# Side-chain replacements in a minibinder for a PDZ domain-containing protein

The starting design was a 69-residue, three-helix minibinder set against a PDZ domain-containing protein from Tenuibacillus multivorans. All structures and binding outcomes here were computed, and none was measured in an experiment.

Target sequence: MAFGTYQFMTNLKRVLEDGEDLRPTFWKSWLGFSHSSVRVEKGSKVRGIKEGTPAEKAGIDKGDVITGVNGKQVESFQDLERMITTSEVGEILTLTIDRNGTEGDVRCETVPYPVEYRKKVEW

Starting binder sequence: SEARERLLKSMARDFAMYILIQFPPYYKEALRRIQEIKRKEKDPLKAIKALASLYMDLKRKDEADDAAN

In silico complex, binder last:
Amino acid sequence: MAFGTYQFMTNLKRVLEDGEDLRPTFWKSWLGFSHSSVRVEKGSKVRGIKEGTPAEKAGIDKGDVITGVNGKQVESFQDLERMITTSEVGEILTLTIDRNGTEGDVRCETVPYPVEYRKKVEW
Amino acid sequence: SEARERLLKSMARDFAMYILIQFPPYYKEALRRIQEIKRKEKDPLKAIKALASLYMDLKRKDEADDAAN
Repeated sequence: MAFGTYQFMTNLKRVLEDGEDLRPTFWKSWLGFSHSSVRVEKGSKVRGIKEGTPAEKAGIDKGDVITGVNGKQVESFQDLERMITTSEVGEILTLTIDRNGTEGDVRCETVPYPVEYRKKVEW
Repeated sequence: SEARERLLKSMARDFAMYILIQFPPYYKEALRRIQEIKRKEKDPLKAIKALASLYMDLKRKDEADDAAN
């Protein structure tokens, strides 16, 4: 099962069934980190951080487990991905982070989803 | 139809974009393999299927790196 592709595959199904493309509704915003909920009971673990992004500037580290966004519990990868990518650009998100067993909050301002990568992969 | 094919090609492009964003340590490998899929798979649905396989390969590699401590 491809856990990290839920939004894309759901949209593909809509396009194939109804011709409706929902991409504009779920890839609005981004913070600059990748994450995974594999071997994570609740939350999603930071896997990598892009230089020059809000995540880097906020001091988010590889290995941090994101357990909440704006006071709402993050259950999994899909939860966190949805909460971030559907937020408005410039919205300040308060992330609850578990770092080595210590929980704390970090505030991050979202930036646009990095659609400029499209130029690297033009079809 | 041409409109359907164009829409599916844009989805293949955005799936490839998504793969690059999701696996930063594997960026160069991902880009190379995406370009191979683009070259080899003219049917956009087959390209999306190949991209899904690539996604799963990189996800497994990333998970293995995490487990290795």

Helix 1 of the binder made much of the contact. Its Met11 and Phe15 lay against the target's Phe8 and neighbouring residues, while its Met17 and Ile21 met an aromatic surface that included the target's Trp27, Trp30 and Tyr117. Between these patches, binder Asp14 formed salt bridges with target Arg23 and Arg118. Helix 2 lay along target residues 117 to 123, and the acidic end of helix 3 reached target Lys45 and Arg47.

Each trial was made on the running best, initially this design, and compared with it.

## Trial 1: Asp14 to Glu and Asp66 to Asn

Grafting Asp14 to Glu and Asp66 to Asn onto the running best greatly loosened its predicted grip on the target. Binder Asp14 had paired with target Arg23 and Arg118, and binder Asp66 with target Lys45 and Arg47. Glutamate lengthens the reach of a charge, whereas asparagine removes it. The variant could not be placed reliably on the target, and neither replacement could be blamed alone.

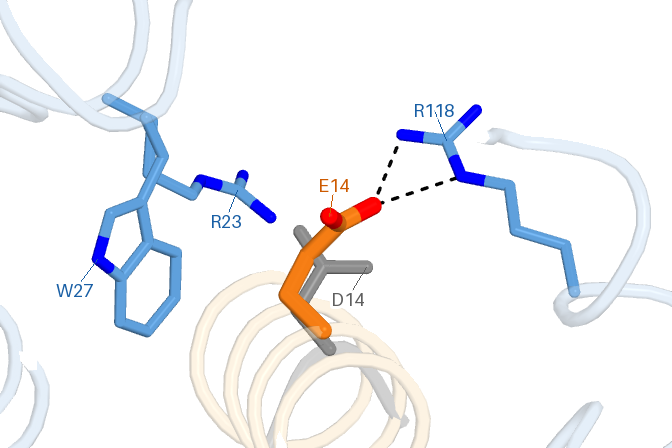
Binder Asp14 to Glu near target Arg23, Trp27 and Arg118, with the old side chain gray, the new one orange and target residues blue. These views use one predicted model apiece and draw its polar contacts as dashes; only those that persist from model to model count as bonds in the text.

## Trial 2: Asp14 to Thr and Gln22 to Leu

In the variant with Asp14 to Thr and Gln22 to Leu, predicted recognition of the target was far poorer. Threonine lacks the charge that had engaged the target's arginines, and leucine cannot make the hydrogen bond that binder Gln22, in helix 1, had formed with target Glu81. Either loss might have mattered, but the modelled complex was too uncertain to show new contacts.

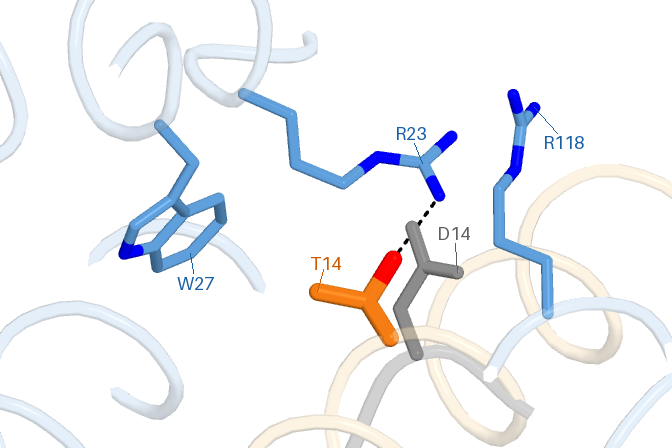
Binder Asp14 to Thr near target Arg23, Trp27 and Arg118.

## Trial 3: Gln22 to Arg

Predicted binding strength for the Gln22 to Arg variant seemed level with the running best. The longer side chain gave up the hydrogen bond to target Glu81, bonded instead to the backbone of target His35 and rested against Phe77. The exchange was apparently an even one, and the starting design stayed in place.

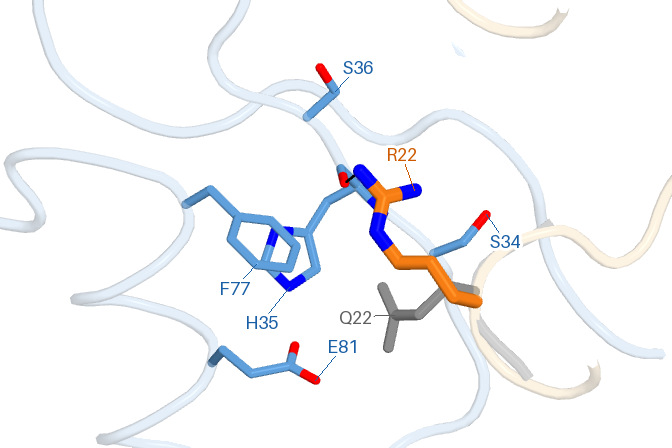
Binder Gln22 to Arg among target Ser34, His35, Ser36, Phe77 and Glu81.

## Trial 4: Tyr55 to Lys

Tyr55 to Lys left the design about as good a binder in the prediction. The helix 3 tyrosine had covered target Gly4 and Thr5. Lysine still lay against Thr5 and also hydrogen-bonded to it, suggesting that this site did not require a ring. The replacement was not kept.

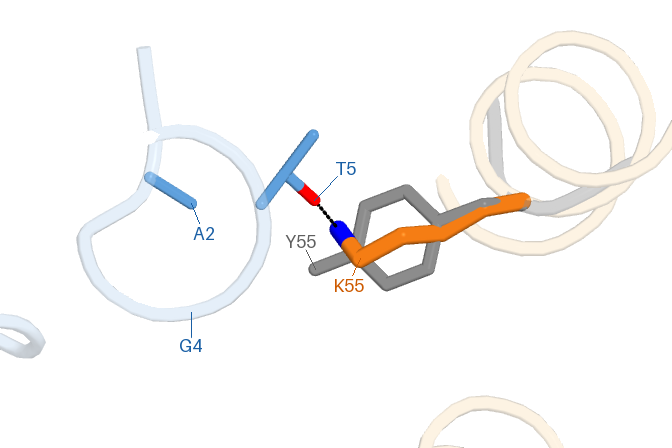
Binder Tyr55 to Lys beside target Ala2, Gly4 and Thr5.

## Trial 5: Pro24 to Leu

The Pro24 to Leu change seemed to help predicted binding greatly. Proline, in the loop after helix 1, had only grazed target Ser34. Leucine reached the strand residues Phe33, Ser34 and Ile49 of the target, while binder Pro25 came against target Gly48. The larger, branched side chain probably buried nonpolar surface that proline had left uncovered. This variant became the running best.

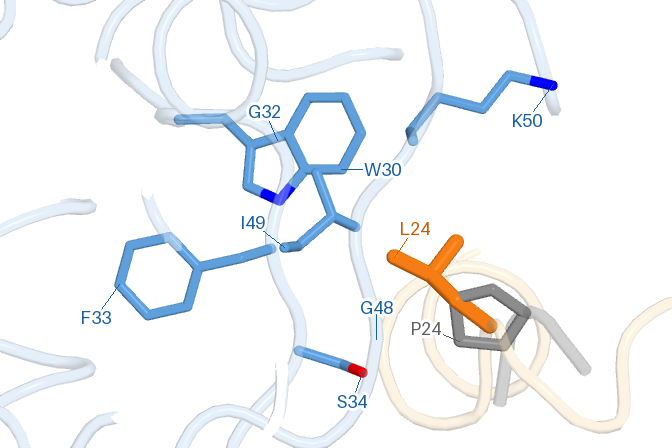
Binder Pro24 to Leu near target Trp30, Phe33, Ser34, Gly48 and Ile49.

## Trial 6: Gln22 to Arg

Grafting Gln22 to Arg onto the running best, which now carried Leu24, improved its predicted grip. Arginine again traded the bond to target Glu81 for one to the His35 backbone, and it maintained contact with Phe77. The same replacement had been neutral in trial 3, so Leu24 may have seated this region in a way that suited arginine. Arg22 was carried forward.

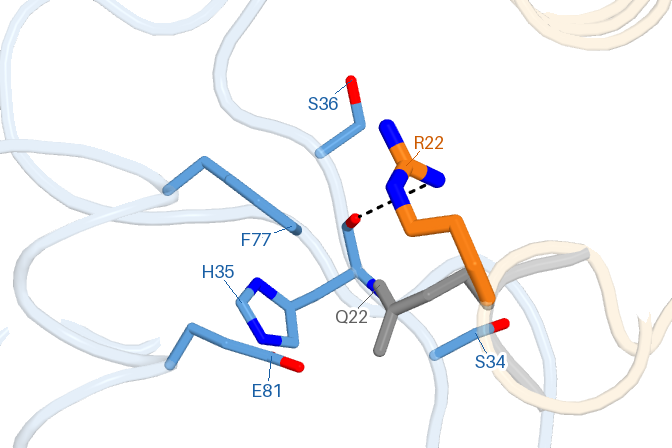
Binder Gln22 to Arg with target Ser34, His35, Ser36, Phe77 and Glu81.

## Trial 7: Ile48 to Leu and Lys49 to Pro

In the variant with Ile48 to Leu and Lys49 to Pro, predicted recognition was better. The contacts at these helix 3 positions did not explain it: isoleucine had touched target Leu12, yet neither new residue had a lasting contact with the target.

Elsewhere, binder Tyr18 gained contact with target Thr5, and binder Arg13 no longer sat close to the like-charged target Arg23. Proline may have altered the helix and shifted the binder's seating, although neither replacement was tested alone. Both entered the running best.

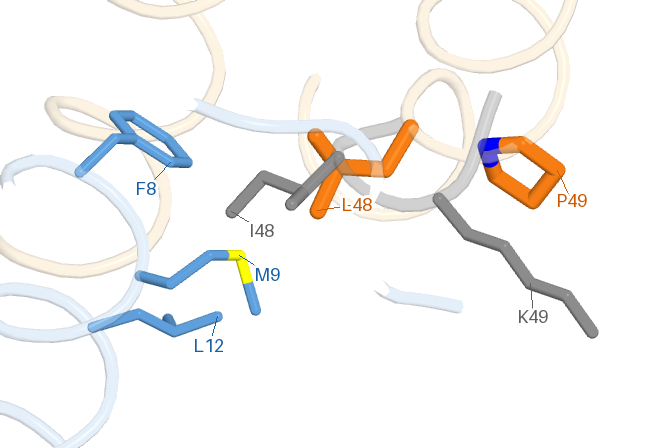
Binder Ile48 to Leu and Lys49 to Pro, shown with target Phe8, Met9 and Leu12.

## Trial 8: Gln35 to Asn

Predicted binding strength for the Gln35 to Asn variant seemed about that of the running best. Both amides at this helix 2 position only brushed target Lys120, so shortening the side chain presumably had little to disturb. Gln35 stayed.

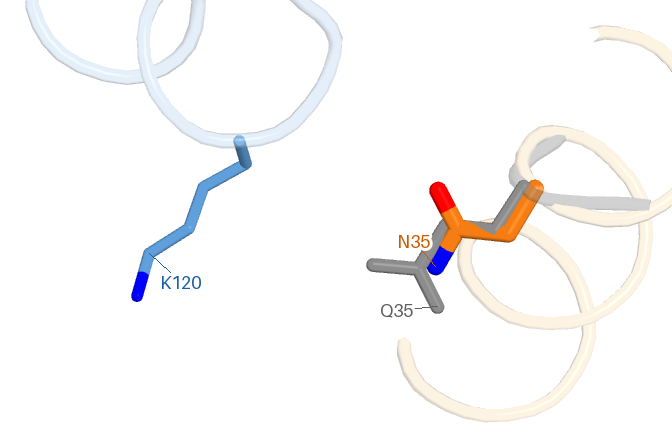
Binder Gln35 to Asn near target Lys120.

## Trial 9: Leu7 to Ile and Glu41 to Tyr

Leu7 to Ile together with Glu41 to Tyr left an equally good predicted binder. In helix 1, isoleucine met target Val15 and Asp21 as leucine had. Binder loop residue 41 kept its hydrogen bond to target Trp123, probably because that bond used the binder's backbone, which a new side chain can leave intact. Neither replacement was adopted.

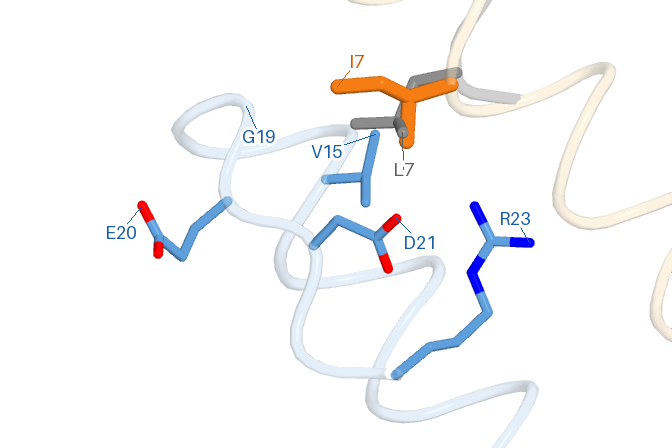
Binder Leu7 to Ile near target Val15, Gly19, Glu20, Asp21 and Arg23.

## Trial 10: Arg13 to Glu

The Arg13 to Glu change seemed to do little to predicted binding. Like arginine, glutamate lay against target Trp123, and it added a hydrogen bond to that residue's backbone. Arg13 was already clear of target Arg23, so reversing this helix 1 charge may have had little repulsion to relieve. The running best was unchanged.

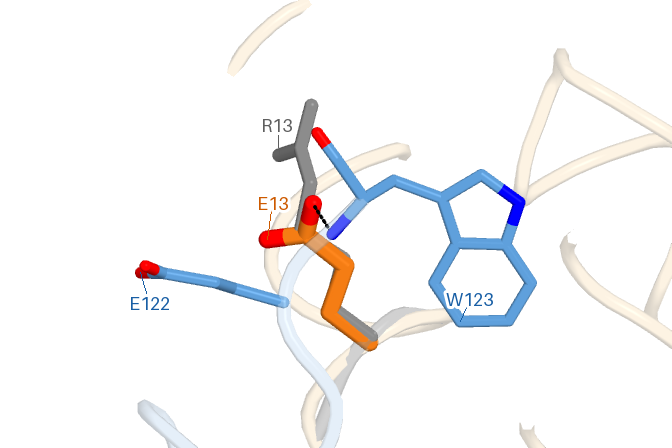
Binder Arg13 to Glu beside target Glu122 and Trp123.

## Trial 11: Met56 to His

Grafting Met56 to His onto the running best left its predicted grip essentially unchanged. This helix 3 methionine had touched target Ala2 in the starting design but no longer made a persistent contact. Histidine made none either, which probably explained the tolerance. Met56 was retained.

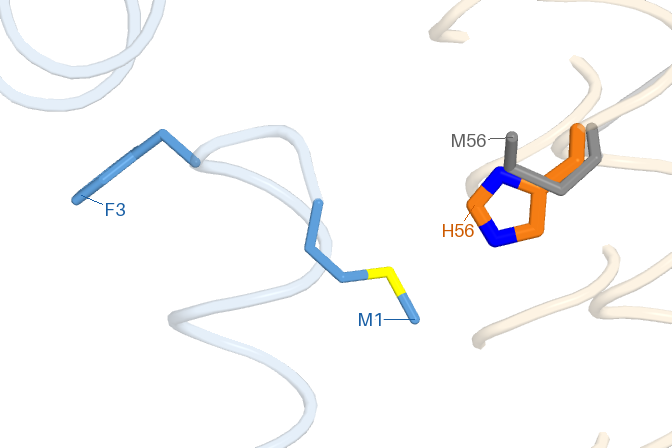
Binder Met56 to His near target Met1 and Phe3.

## Trial 12: Arg4 to Val

In the Arg4 to Val variant, predicted recognition was intact. Arginine, near the start of helix 1, had hydrogen-bonded to the backbone of target Leu16, whereas the short valine only skimmed Val15 and Leu16. A bond at the rim, where water competes for it, may have been worth little. Valine was not carried forward.

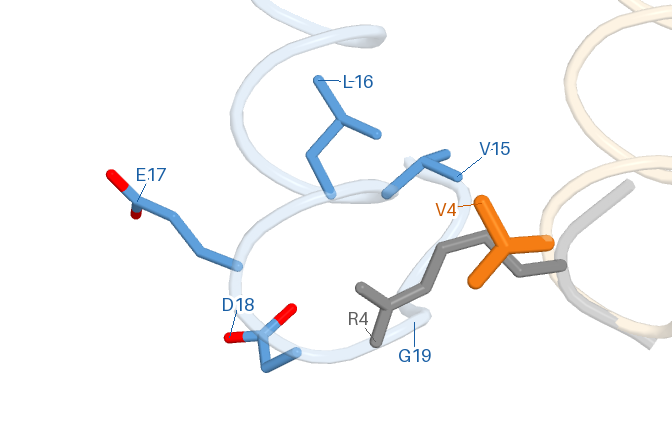
Binder Arg4 to Val beside target Val15, Leu16, Glu17, Asp18 and Gly19.

## Trial 13: Arg22 to Tyr

Predicted binding strength for the Arg22 to Tyr variant seemed lower than for the running best. Tyrosine kept contact with target Phe77 but lost the bond to the His35 backbone, and binder Tyr18 came away from target Trp27. A broad, rigid ring may have fitted this site less comfortably than a flexible chain. Arg22 stayed.

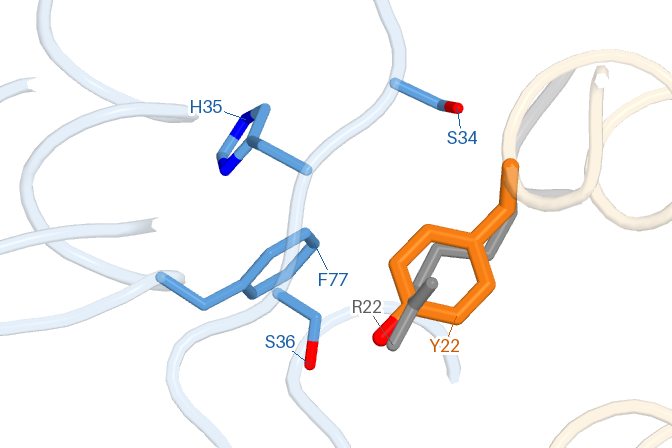
Binder Arg22 to Tyr among target Ser34, His35, Ser36 and Phe77.

## Trial 14: Asp14 to Ala

Asp14 to Ala left the design a far weaker predicted binder. Alanine still touched target Arg23, but the salt bridges to Arg23 and Arg118 disappeared, as did contact with Trp27. Binder Met17 also lost Trp27.

This replacement isolated position 14, and it suggested that a carboxylate between the target's arginines anchored helix 1. The trial 1 variant had kept that charge, so side-chain length might matter too, although Asp66 had also changed there. Asp14 was retained.

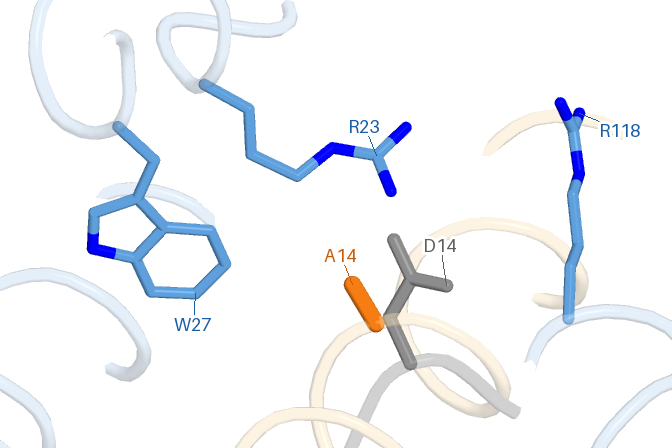
Binder Asp14 to Ala near target Arg23, Trp27 and Arg118.

## Trial 15: Leu7 to Ile and Gln35 to Asn

The combination of Leu7 to Ile and Gln35 to Asn seemed to make no real difference to predicted binding. Isoleucine preserved the contacts with target Val15 and Asp21, and asparagine remained on the fringe of target Lys120. Both conservative replacements behaved as they had before, and neither was kept.

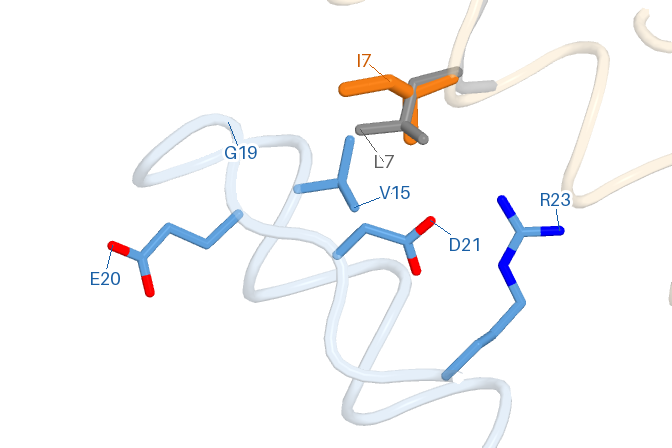
Binder Leu7 to Ile with target Val15, Gly19, Glu20, Asp21 and Arg23.

## Trial 16: Arg22 to Val

Grafting Arg22 to Val onto the running best left its predicted grip about the same. Valine gave up the contacts with target His35 and Phe77 and made only glancing contact with Ser34 and Glu81, while binder Phe15 gained contact with target Thr5. The His35 bond was therefore apparently dispensable, and tyrosine's setback more likely reflected its shape than that lost bond. The running best kept arginine.

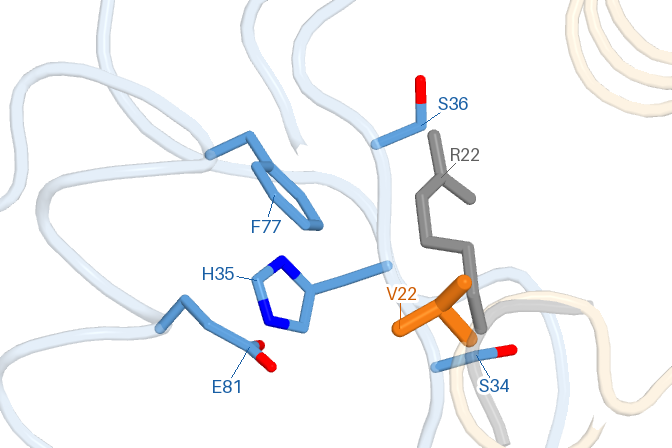
Binder Arg22 to Val among target Ser34, His35, Ser36, Phe77 and Glu81.

## Trial 17: Lys38 to Tyr

In the Lys38 to Tyr variant, predicted recognition was poorer. The helix 2 lysine had lain along target Glu122 and Trp123 and bonded to the Glu122 backbone. Tyrosine still touched both residues but bonded to the backbone of Val121 instead. Binder Glu41 lost its bond to target Trp123, and binder Arg13 moved back toward target Arg23. The ring may have displaced the end of the target chain, and it was not kept.

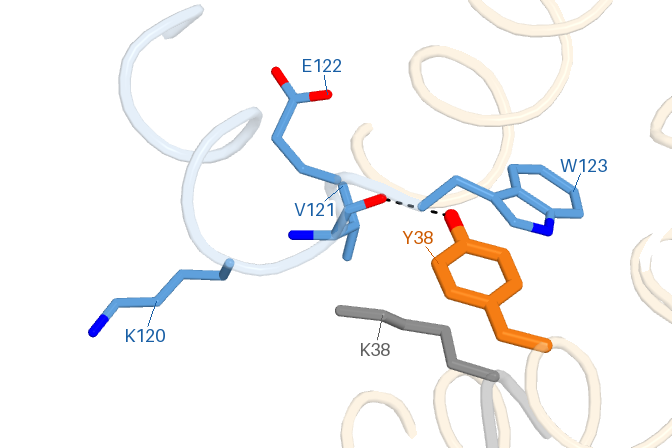
Binder Lys38 to Tyr beside target Lys120, Val121, Glu122 and Trp123.

## The final design

The best design overall came from trial 7 and carried Gln22 to Arg, Pro24 to Leu, Ile48 to Leu and Lys49 to Pro. It was predicted to bind far better than the start, with a confidently modelled interface.

Final binder sequence: SEARERLLKSMARDFAMYILIRFLPYYKEALRRIQEIKRKEKDPLKALPALASLYMDLKRKDEADDAAN

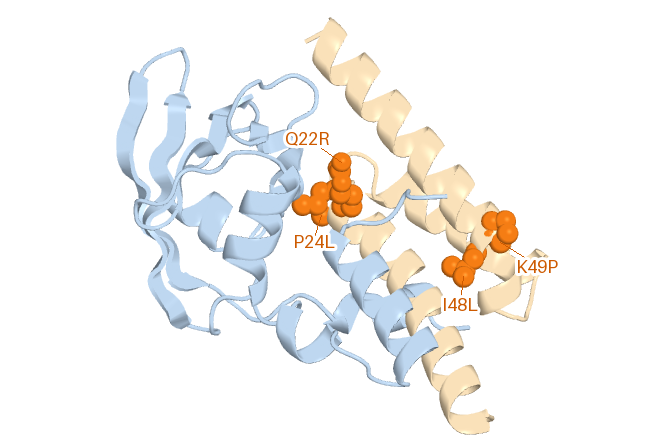
The whole final complex, with the target pale blue, the binder pale orange and side chains that differ from the start as orange spheres.

## What this target wants from a binder

The predictions most clearly favored two binder side chains: aspartate at position 14, paired with target Arg23 and Arg118, and the hydrophobic leucine at 24, against target Phe33 and Ser34. With Leu24 present, they preferred arginine to glutamine at 22, although valine did about as well as arginine. They preferred lysine to tyrosine at 38, beside target Glu122 and Trp123, and favored Leu48 and Pro49 as a pair.

Other parts of the modelled interface were never varied singly. Binder Met11, Phe15, Met17, Tyr18 and Ile21 supplied nonpolar contact with the target's Phe8, Trp27, Trp30 and Tyr117. Binder Asp62 and Asp66 supplied negative charge to the patch formed by target Arg39, Lys45 and Arg47. Binder positions 4, 7, 13, 35, 41, 55 and 56 tolerated the replacements tried.

The predictions argued against tyrosine at 22 or 38, against the original proline at 24 and, above all, against giving up Asp14.